# Side-chain swaps in a minibinder against Immunity protein 8

The target, bacterial Immunity protein 8: MNKLDIKGIDFGSENLEIYTPEVSGNFCVWLNLTIGLENIDGGHLFQVGICTTSWLEHQTLAKDFYIPRHMIIVNGFDYKLIKSTIDEIISSAERPTWEQSLQVLCRFFSWEYEDYQS

The starting design, a 94-residue minibinder: GAFEELLEVLLRFLADAPDERRRRVADVFERIQGRYPDPFEFSDELLEELLDEGLIDQDEFSRLDFKFMKLLKRLYGDEYRRWRRRYNARRRRQ

Co-folded model of the target and the binder:
Amino acid sequence: MNKLDIKGIDFGSENLEIYTPEVSGNFCVWLNLTIGLENIDGGHLFQVGICTTSWLEHQTLAKDFYIPRHMIIVNGFDYKLIKSTIDEIISSAERPTWEQSLQVLCRFFSWEYEDYQS
Amino acid sequence: GAFEELLEVLLRFLADAPDERRRRVADVFERIQGRYPDPFEFSDELLEELLDEGLIDQDEFSRLDFKFMKLLKRLYGDEYRRWRRRYNARRRRQ
């Protein structure tokens, strides 16, 4: 098993430990994750959406349906809970090779090479 | 250099937007560039300003943020990662 390491979590230049979404209780915030192998510098970029149930409800009222991909549904922006949840997902994705781990990670997080056109 | 590539990414992202919106976005880009000559700091401040002025919405912000991170990582590699950590630490002390 190769151990995975989270190298960074970013949302623009915000201090995530004190960040408060602009609309309380109704948000979808996409965090940038850098994930790679433990003890090897660097990694790949991923995104995960942090969304409230009220935000999802609003989407389905506007468009009749919403197909969530790569999202964690929360009741509010609690960075410690969000971070621990992301850590659990990453730990669950550990496999004997990076390529195998990547396949699991892509089930939960949107991978940087998912959009090949620049 | 880096600013030209960031502008290209931004304008390609907004290729289907009305010309007036694209012009206003380019005007903001130029103004923010004058205040933030460091491309790492610039990219973050630009997106926040565009959001604040209503020129992009939250979905567009998130997509552009990721595209800018990918570009800066490509251009600067490990320097980008080190810069992000130091910059975010300084902002937290504010």

The site on the target centred on strands carrying Asp10, Trp30, Asn32 and Leu45 through Gln47. Two loops flanked them, one running from Gly12 to Asn15 and the other holding Glu112. The binder laid helix 4 across the strands, while helices 3 and 5 approached the loop around Ser13.

All structures and changes in binding described here came from computer prediction, with no laboratory measurement. Each design was made from, and compared with, the baseline, meaning the best design up to that point.

## Helix 4 over Leu45

The first design combined M69R and K73N. The binder's Met69 had rested against target Asn32 and Leu45, while its Lys73 had touched Leu45 and formed a salt bridge with Glu112. The pair ranked about level with the baseline and was not kept. Arg69 stayed against Asn32 and paired with target Asp10, but binder Arg84 lost its own bridge to that residue. Asn73 only grazed Leu45, and binder Asp78 came near the like-charged target Asp41. The new bridge may simply have been offset by these costs.

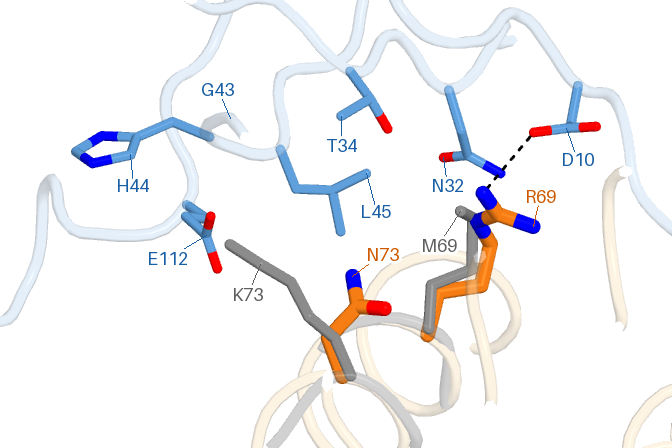
M69R and K73N near target Asp10, Asn32, Leu45 and Glu112, with old side chains gray, new ones orange and target residues blue. Dashes in these pictures mark polar contacts in a single prediction; some don't hold up in repeat predictions, and the text doesn't count them.

Next came F66Y with M69V. Binder Phe66 had sat among target Leu45, Phe46, Gln47 and Glu112, beside Met69's contacts with Asn32 and Leu45. The result was a predicted loss, and the complex could not be modelled reliably. An added hydroxyl and a shorter, branched neighbour could each have disturbed the packing, but this design could not separate them.

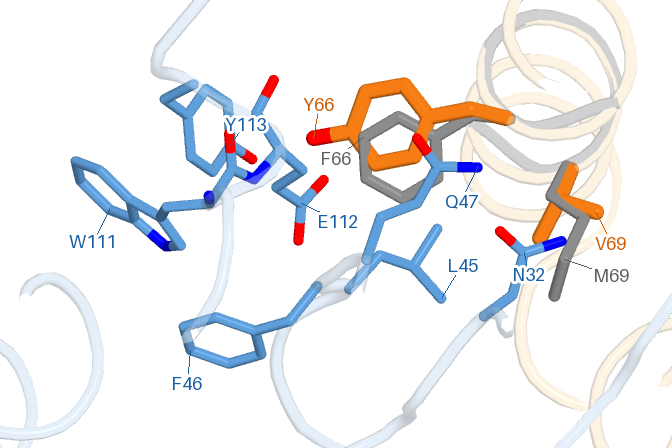
F66Y and M69V laid onto the baseline pose, near target Asn32, Leu45, Phe46 and Gln47.

K73R altered only the lysine that touched target Leu45 and Glu112. It ranked worse, and its placement was uncertain. Arginine preserves the positive charge, so charge alone was apparently not enough; its broad, flat tip may have fitted less well.

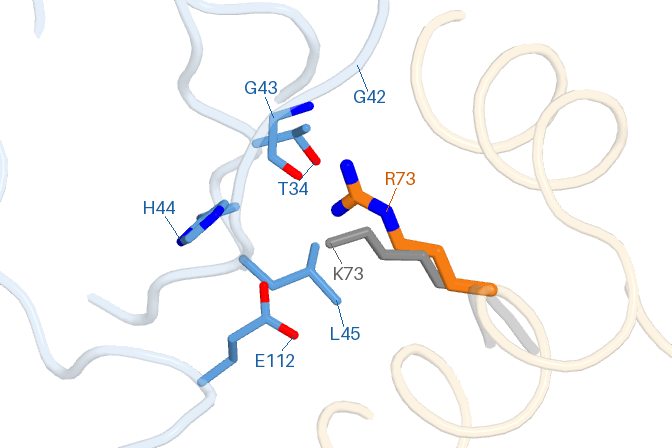
K73R laid onto the baseline pose, near target Leu45 and Glu112.

## Around the edges of the site

In binder helix 5, R92H replaced an arginine that lay against target Asn15. The predicted effect was negligible, and the baseline stayed. No dependable pose emerged, leaving it unclear whether the shorter histidine still reached the loop.

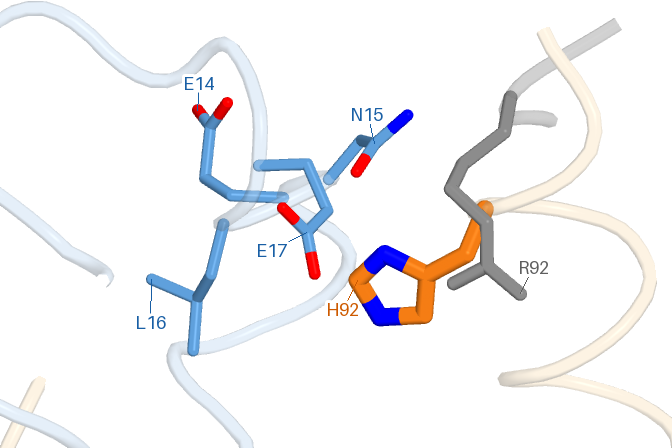
R92H beside target Glu14 and Asn15.

E45Q removed a negative charge from helix 3, at a binder position with no steady target contact. The ranking hardly moved. That would suit a residue outside the interface, although the variant's binding mode was unresolved.

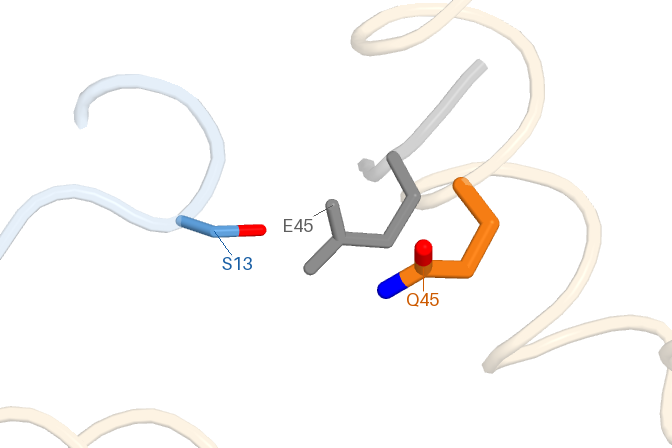
E45Q with target Ser13.

Another design paired L51I with K73N. Leu51, in helix 3, had made no consistent contact with the target, whereas Lys73 had supplied the bridge to Glu112. Together the swaps gave a predicted loss and no trustworthy structure. Asparagine cannot form that bridge, but K73N had been tolerated alongside M69R, and the branched isoleucine might also have unsettled the binder's own helix.

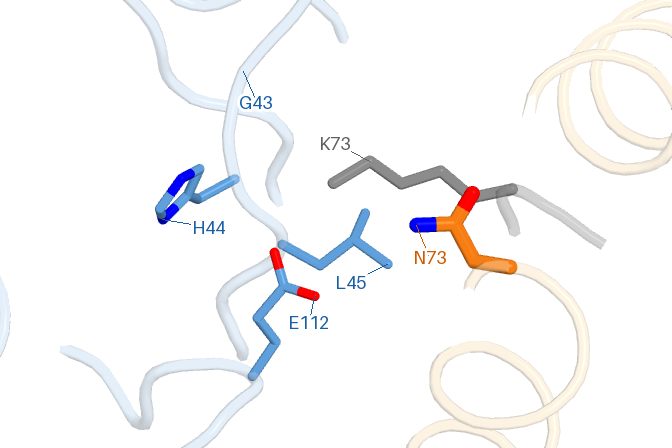
K73N near target Leu45 and Glu112.

K67H changed a helix 4 lysine that had no regular partner on the target. This design ranked much like the baseline and was set aside. Its pose was in doubt, so it offered only weak evidence that the position mattered little.

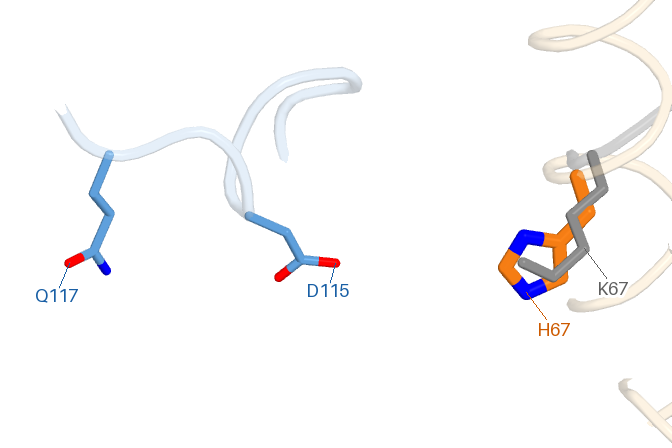
K67H near target Asp115 and Gln117.

Binder Arg91, swapped in R91Q, had leaned on target Ser13 and hydrogen-bonded to both its side chain and its backbone. There was no clear predicted gain or loss. Glutamine can also donate hydrogen bonds, but the model was too uncertain to show whether it did so here.

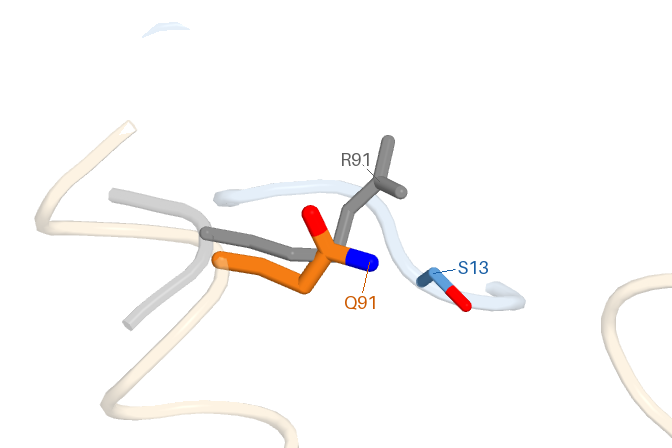
R91Q beside target Ser13.

## The middle of helix 4 and its neighbours

F66H put a smaller, more polar ring in place of the phenylalanine that met target Leu45, Phe46, Gln47 and Glu112. The predicted effect was negative. With no reliable pose to inspect, one plausible reading was that histidine offered too little nonpolar surface to this patch.

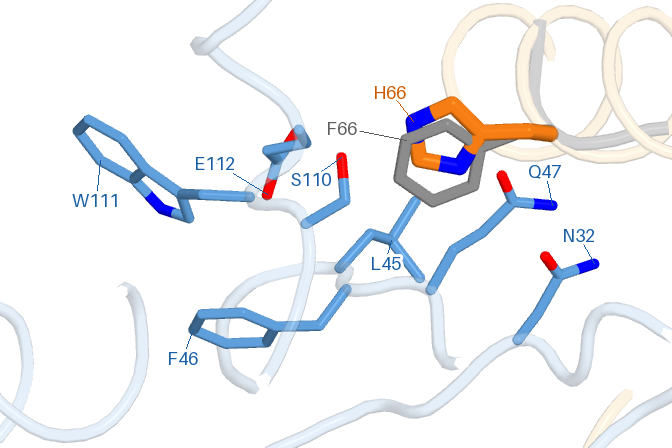
F66H laid onto the baseline pose, among target Leu45, Phe46, Gln47 and Glu112.

D65T and F66L then changed the same ring and its neighbour. Binder Asp65 had hydrogen-bonded to target Asn32 and to the backbone of Gly12. The design fell below the baseline in rank and lacked a well-defined position on the target. Losing the carboxylate, the flat aromatic face, or both could have been responsible.

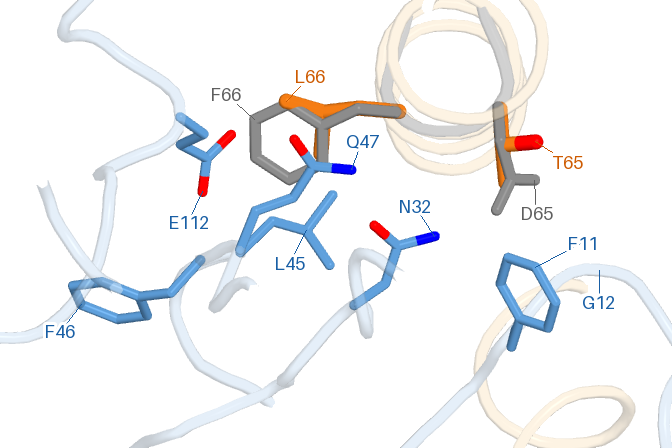
D65T and F66L laid onto the baseline pose, near target Gly12, Asn32, Leu45 and Gln47.

E48T was tested with M69Y. Glu48, in binder helix 3, had hydrogen-bonded to target Ser13 while lying close to the like-charged Glu14, and Met69 had covered Asn32 and Leu45. The predicted effect was neutral, so neither swap was retained. Thr48 made no steady contact, shedding both the bond and the repulsion. Tyr69 kept methionine's partners and added a hydrogen bond to target Thr34. Elsewhere on the binder, Asn88 gained a bond to the Gly12 backbone, Lys73 left Leu45, and Asp65 approached the negative Asp10. These changes seemed to balance out.

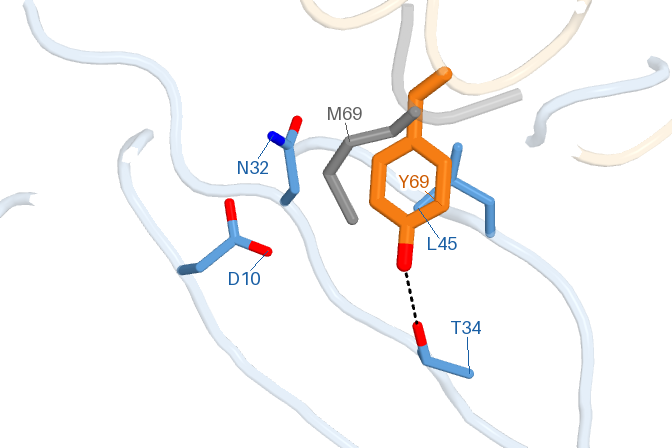
M69Y near target Asn32, Thr34 and Leu45.

E48K and K73M reversed the charge near target Ser13 and Glu14 and removed the one paired with Glu112. This combination ranked worse, with no settled pose. Lys48 might have been expected to complement Glu14, but any such benefit was perhaps outweighed by methionine's inability to form a salt bridge.

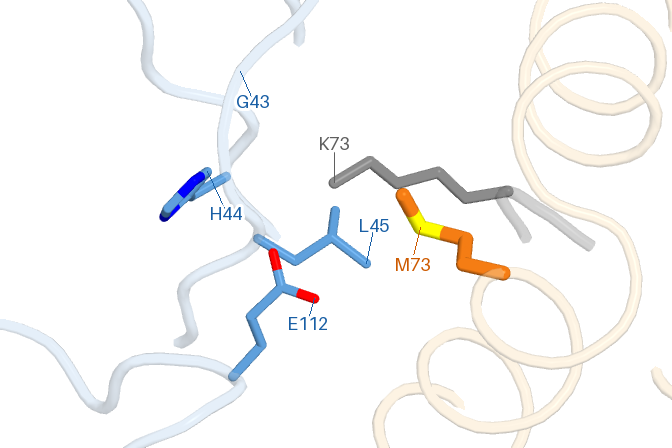
K73M near target Leu45 and Glu112.

F66Y was also tried alone, adding just a hydroxyl to the ring that lay against target Leu45 through Gln47. A predicted loss followed, again without a dependable structure. Tyrosine was therefore unfavourable even with Met69 intact, possibly because its hydroxyl found no room or no bonding partner.

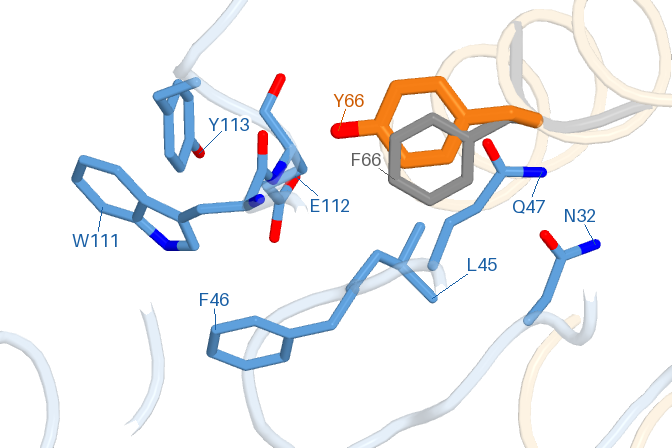
F66Y laid onto the baseline pose, near target Leu45, Phe46, Gln47 and Glu112.

## The inner face of helix 5

R84V replaced the binder arginine that formed a salt bridge with target Asp10 and a hydrogen bond with the Gly12 backbone. Its predicted effect was negative, and the arrangement of the complex was uncertain. Valine's short, nonpolar side chain can make neither interaction, which probably explained the drop.

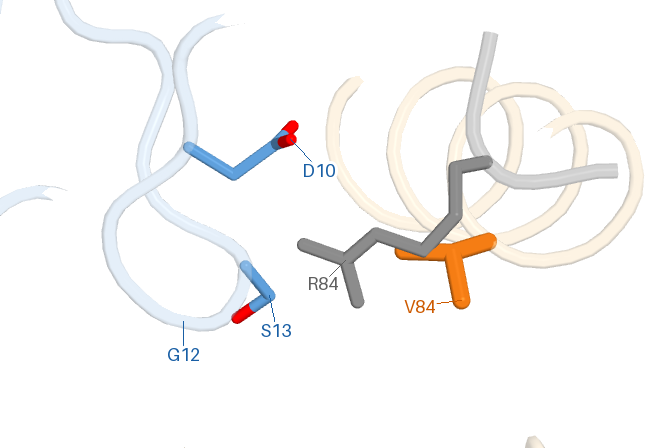
R84V near target Asp10, Gly12 and Ser13.

One turn away, R81L changed an arginine that had only brushed target Asp41 and Gly42. This brought a large predicted gain, and the design became the new baseline. Leu81 settled against target Gly42 and Leu45, while binder Arg82 formed a salt bridge with Asp41. In helix 4, Gln58 gained contact with target Phe11, Ser62 lost contact with Trp30, and Asp65 drew near the like-charged Asp10. The likely benefit was that a loosely engaged charge had given way to a nonpolar side chain able to help bury Leu45.

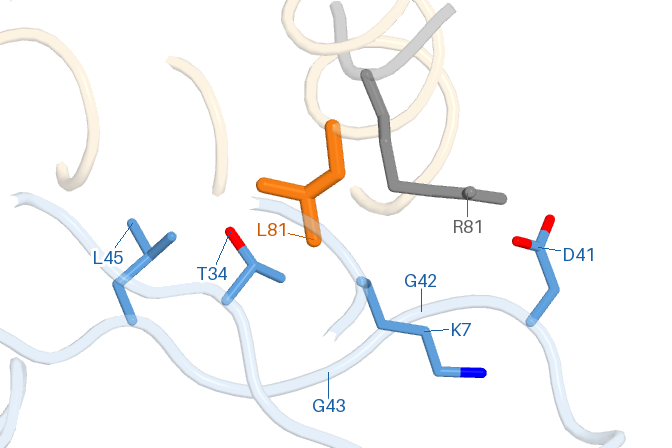
R81L near target Asp41, Gly42 and Leu45.

## Helix 4 along Gln47

With Leu81 in place, F66W enlarged the binder ring that contacted target Leu45, Phe46, Gln47 and Glu112. It ranked worse than the new baseline and was dropped. Trp66 touched the same residues, and binder Arg92 lost a hydrogen bond to the backbone of target Ile9. The contacts did not clearly explain the loss, though extra bulk without a new partner may have strained the fit.

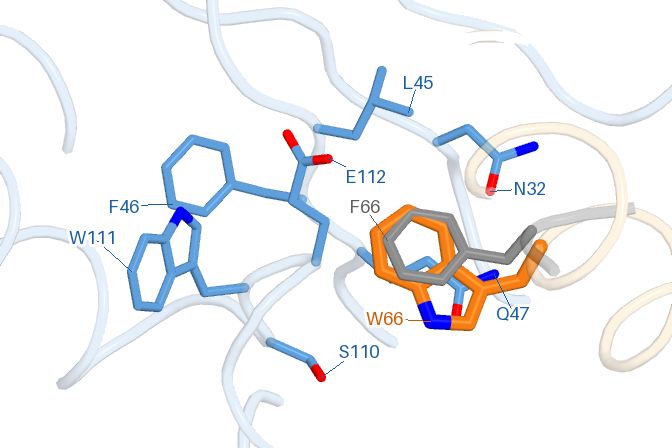
F66W among target Leu45, Phe46, Gln47 and Glu112.

S62G and F66W were then made together, also on the Leu81 baseline. Ser62, one helical turn from Phe66, had a backbone-mediated hydrogen bond with target Gln47. The predicted effect was strongly positive, and both swaps were carried forward. Gly62 preserved that bond, and Trp66 now reached target Trp111 as well as phenylalanine's former partners. Binder Asp59 came to rest against Cys28 and Trp55 and hydrogen-bonded to Trp30. Meanwhile, binder Gln58 left Phe11, Phe61 left Gly12, and Lys73 lost a bond to the Gly43 backbone.

Removing the serine side chain may have let the helix settle in a way that accommodated the larger ring. Tryptophan had been unfavourable without that swap, but S62G was never tested alone, so its own share remained unknown.

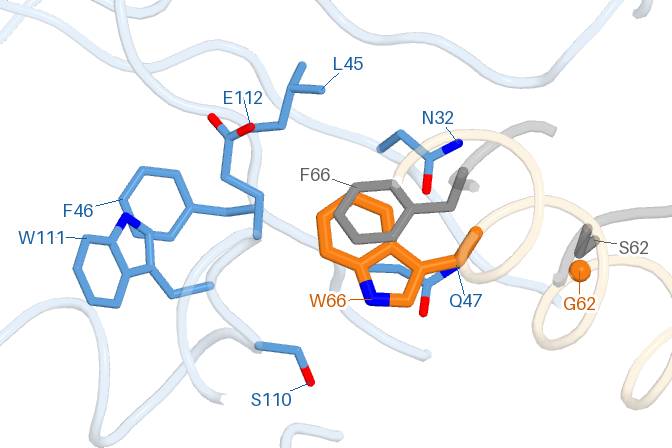
S62G and F66W near target Leu45, Gln47, Trp111 and Glu112.

## What the target wants from a binder

The best design overall carried S62G, F66W and R81L. It ranked far better than the starting design, and its interface was predicted with confidence.

Its sequence: GAFEELLEVLLRFLADAPDERRRRVADVFERIQGRYPDPFEFSDELLEELLDEGLIDQDEFGRLDWKFMKLLKRLYGDEYLRWRRRYNARRRRQ

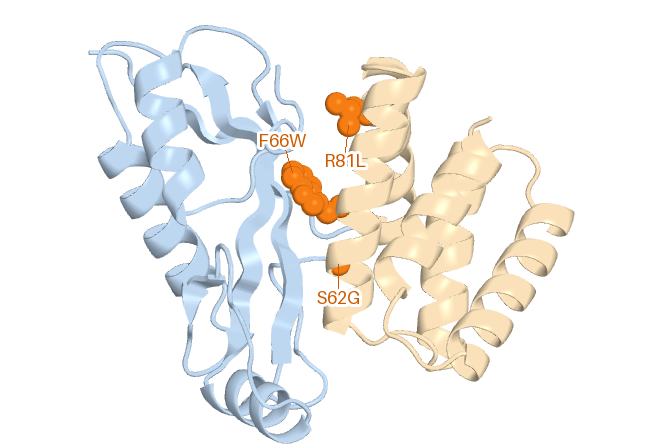
The final complex, with the target pale blue, the binder pale orange and side chains that differ from the start as orange spheres.

The predictions favoured nonpolar cover for target Leu45, supplied by binder positions 66, 69 and 81. Leucine at 81 was the one swap to give a predicted gain by itself. Position 66 suited a largely nonpolar aromatic ring: phenylalanine when 62 was serine, and tryptophan together with glycine at 62. Position 69 seemed more flexible, since arginine and tyrosine each appeared in pairs that ranked level with the baseline.

Around that core, the predictions favoured positive side chains facing the target's acids, with Arg84 at Asp10 and Lys73 at Glu112. In the final model, binder Lys70 also paired with Asp115, Asp59 and Arg63 engaged Trp30, and Asn88 and Arg92 lay along the loop around Ser13. Single swaps at binder positions 45, 67, 91 and 92 made little difference, though their poses were uncertain.

The predictions argued against tyrosine or histidine at 66, tryptophan there while Ser62 remained, arginine at 73 and valine at 84. They also favoured judging neighbouring swaps together, since the same tryptophan ranked worse alone and far better with glycine one turn away.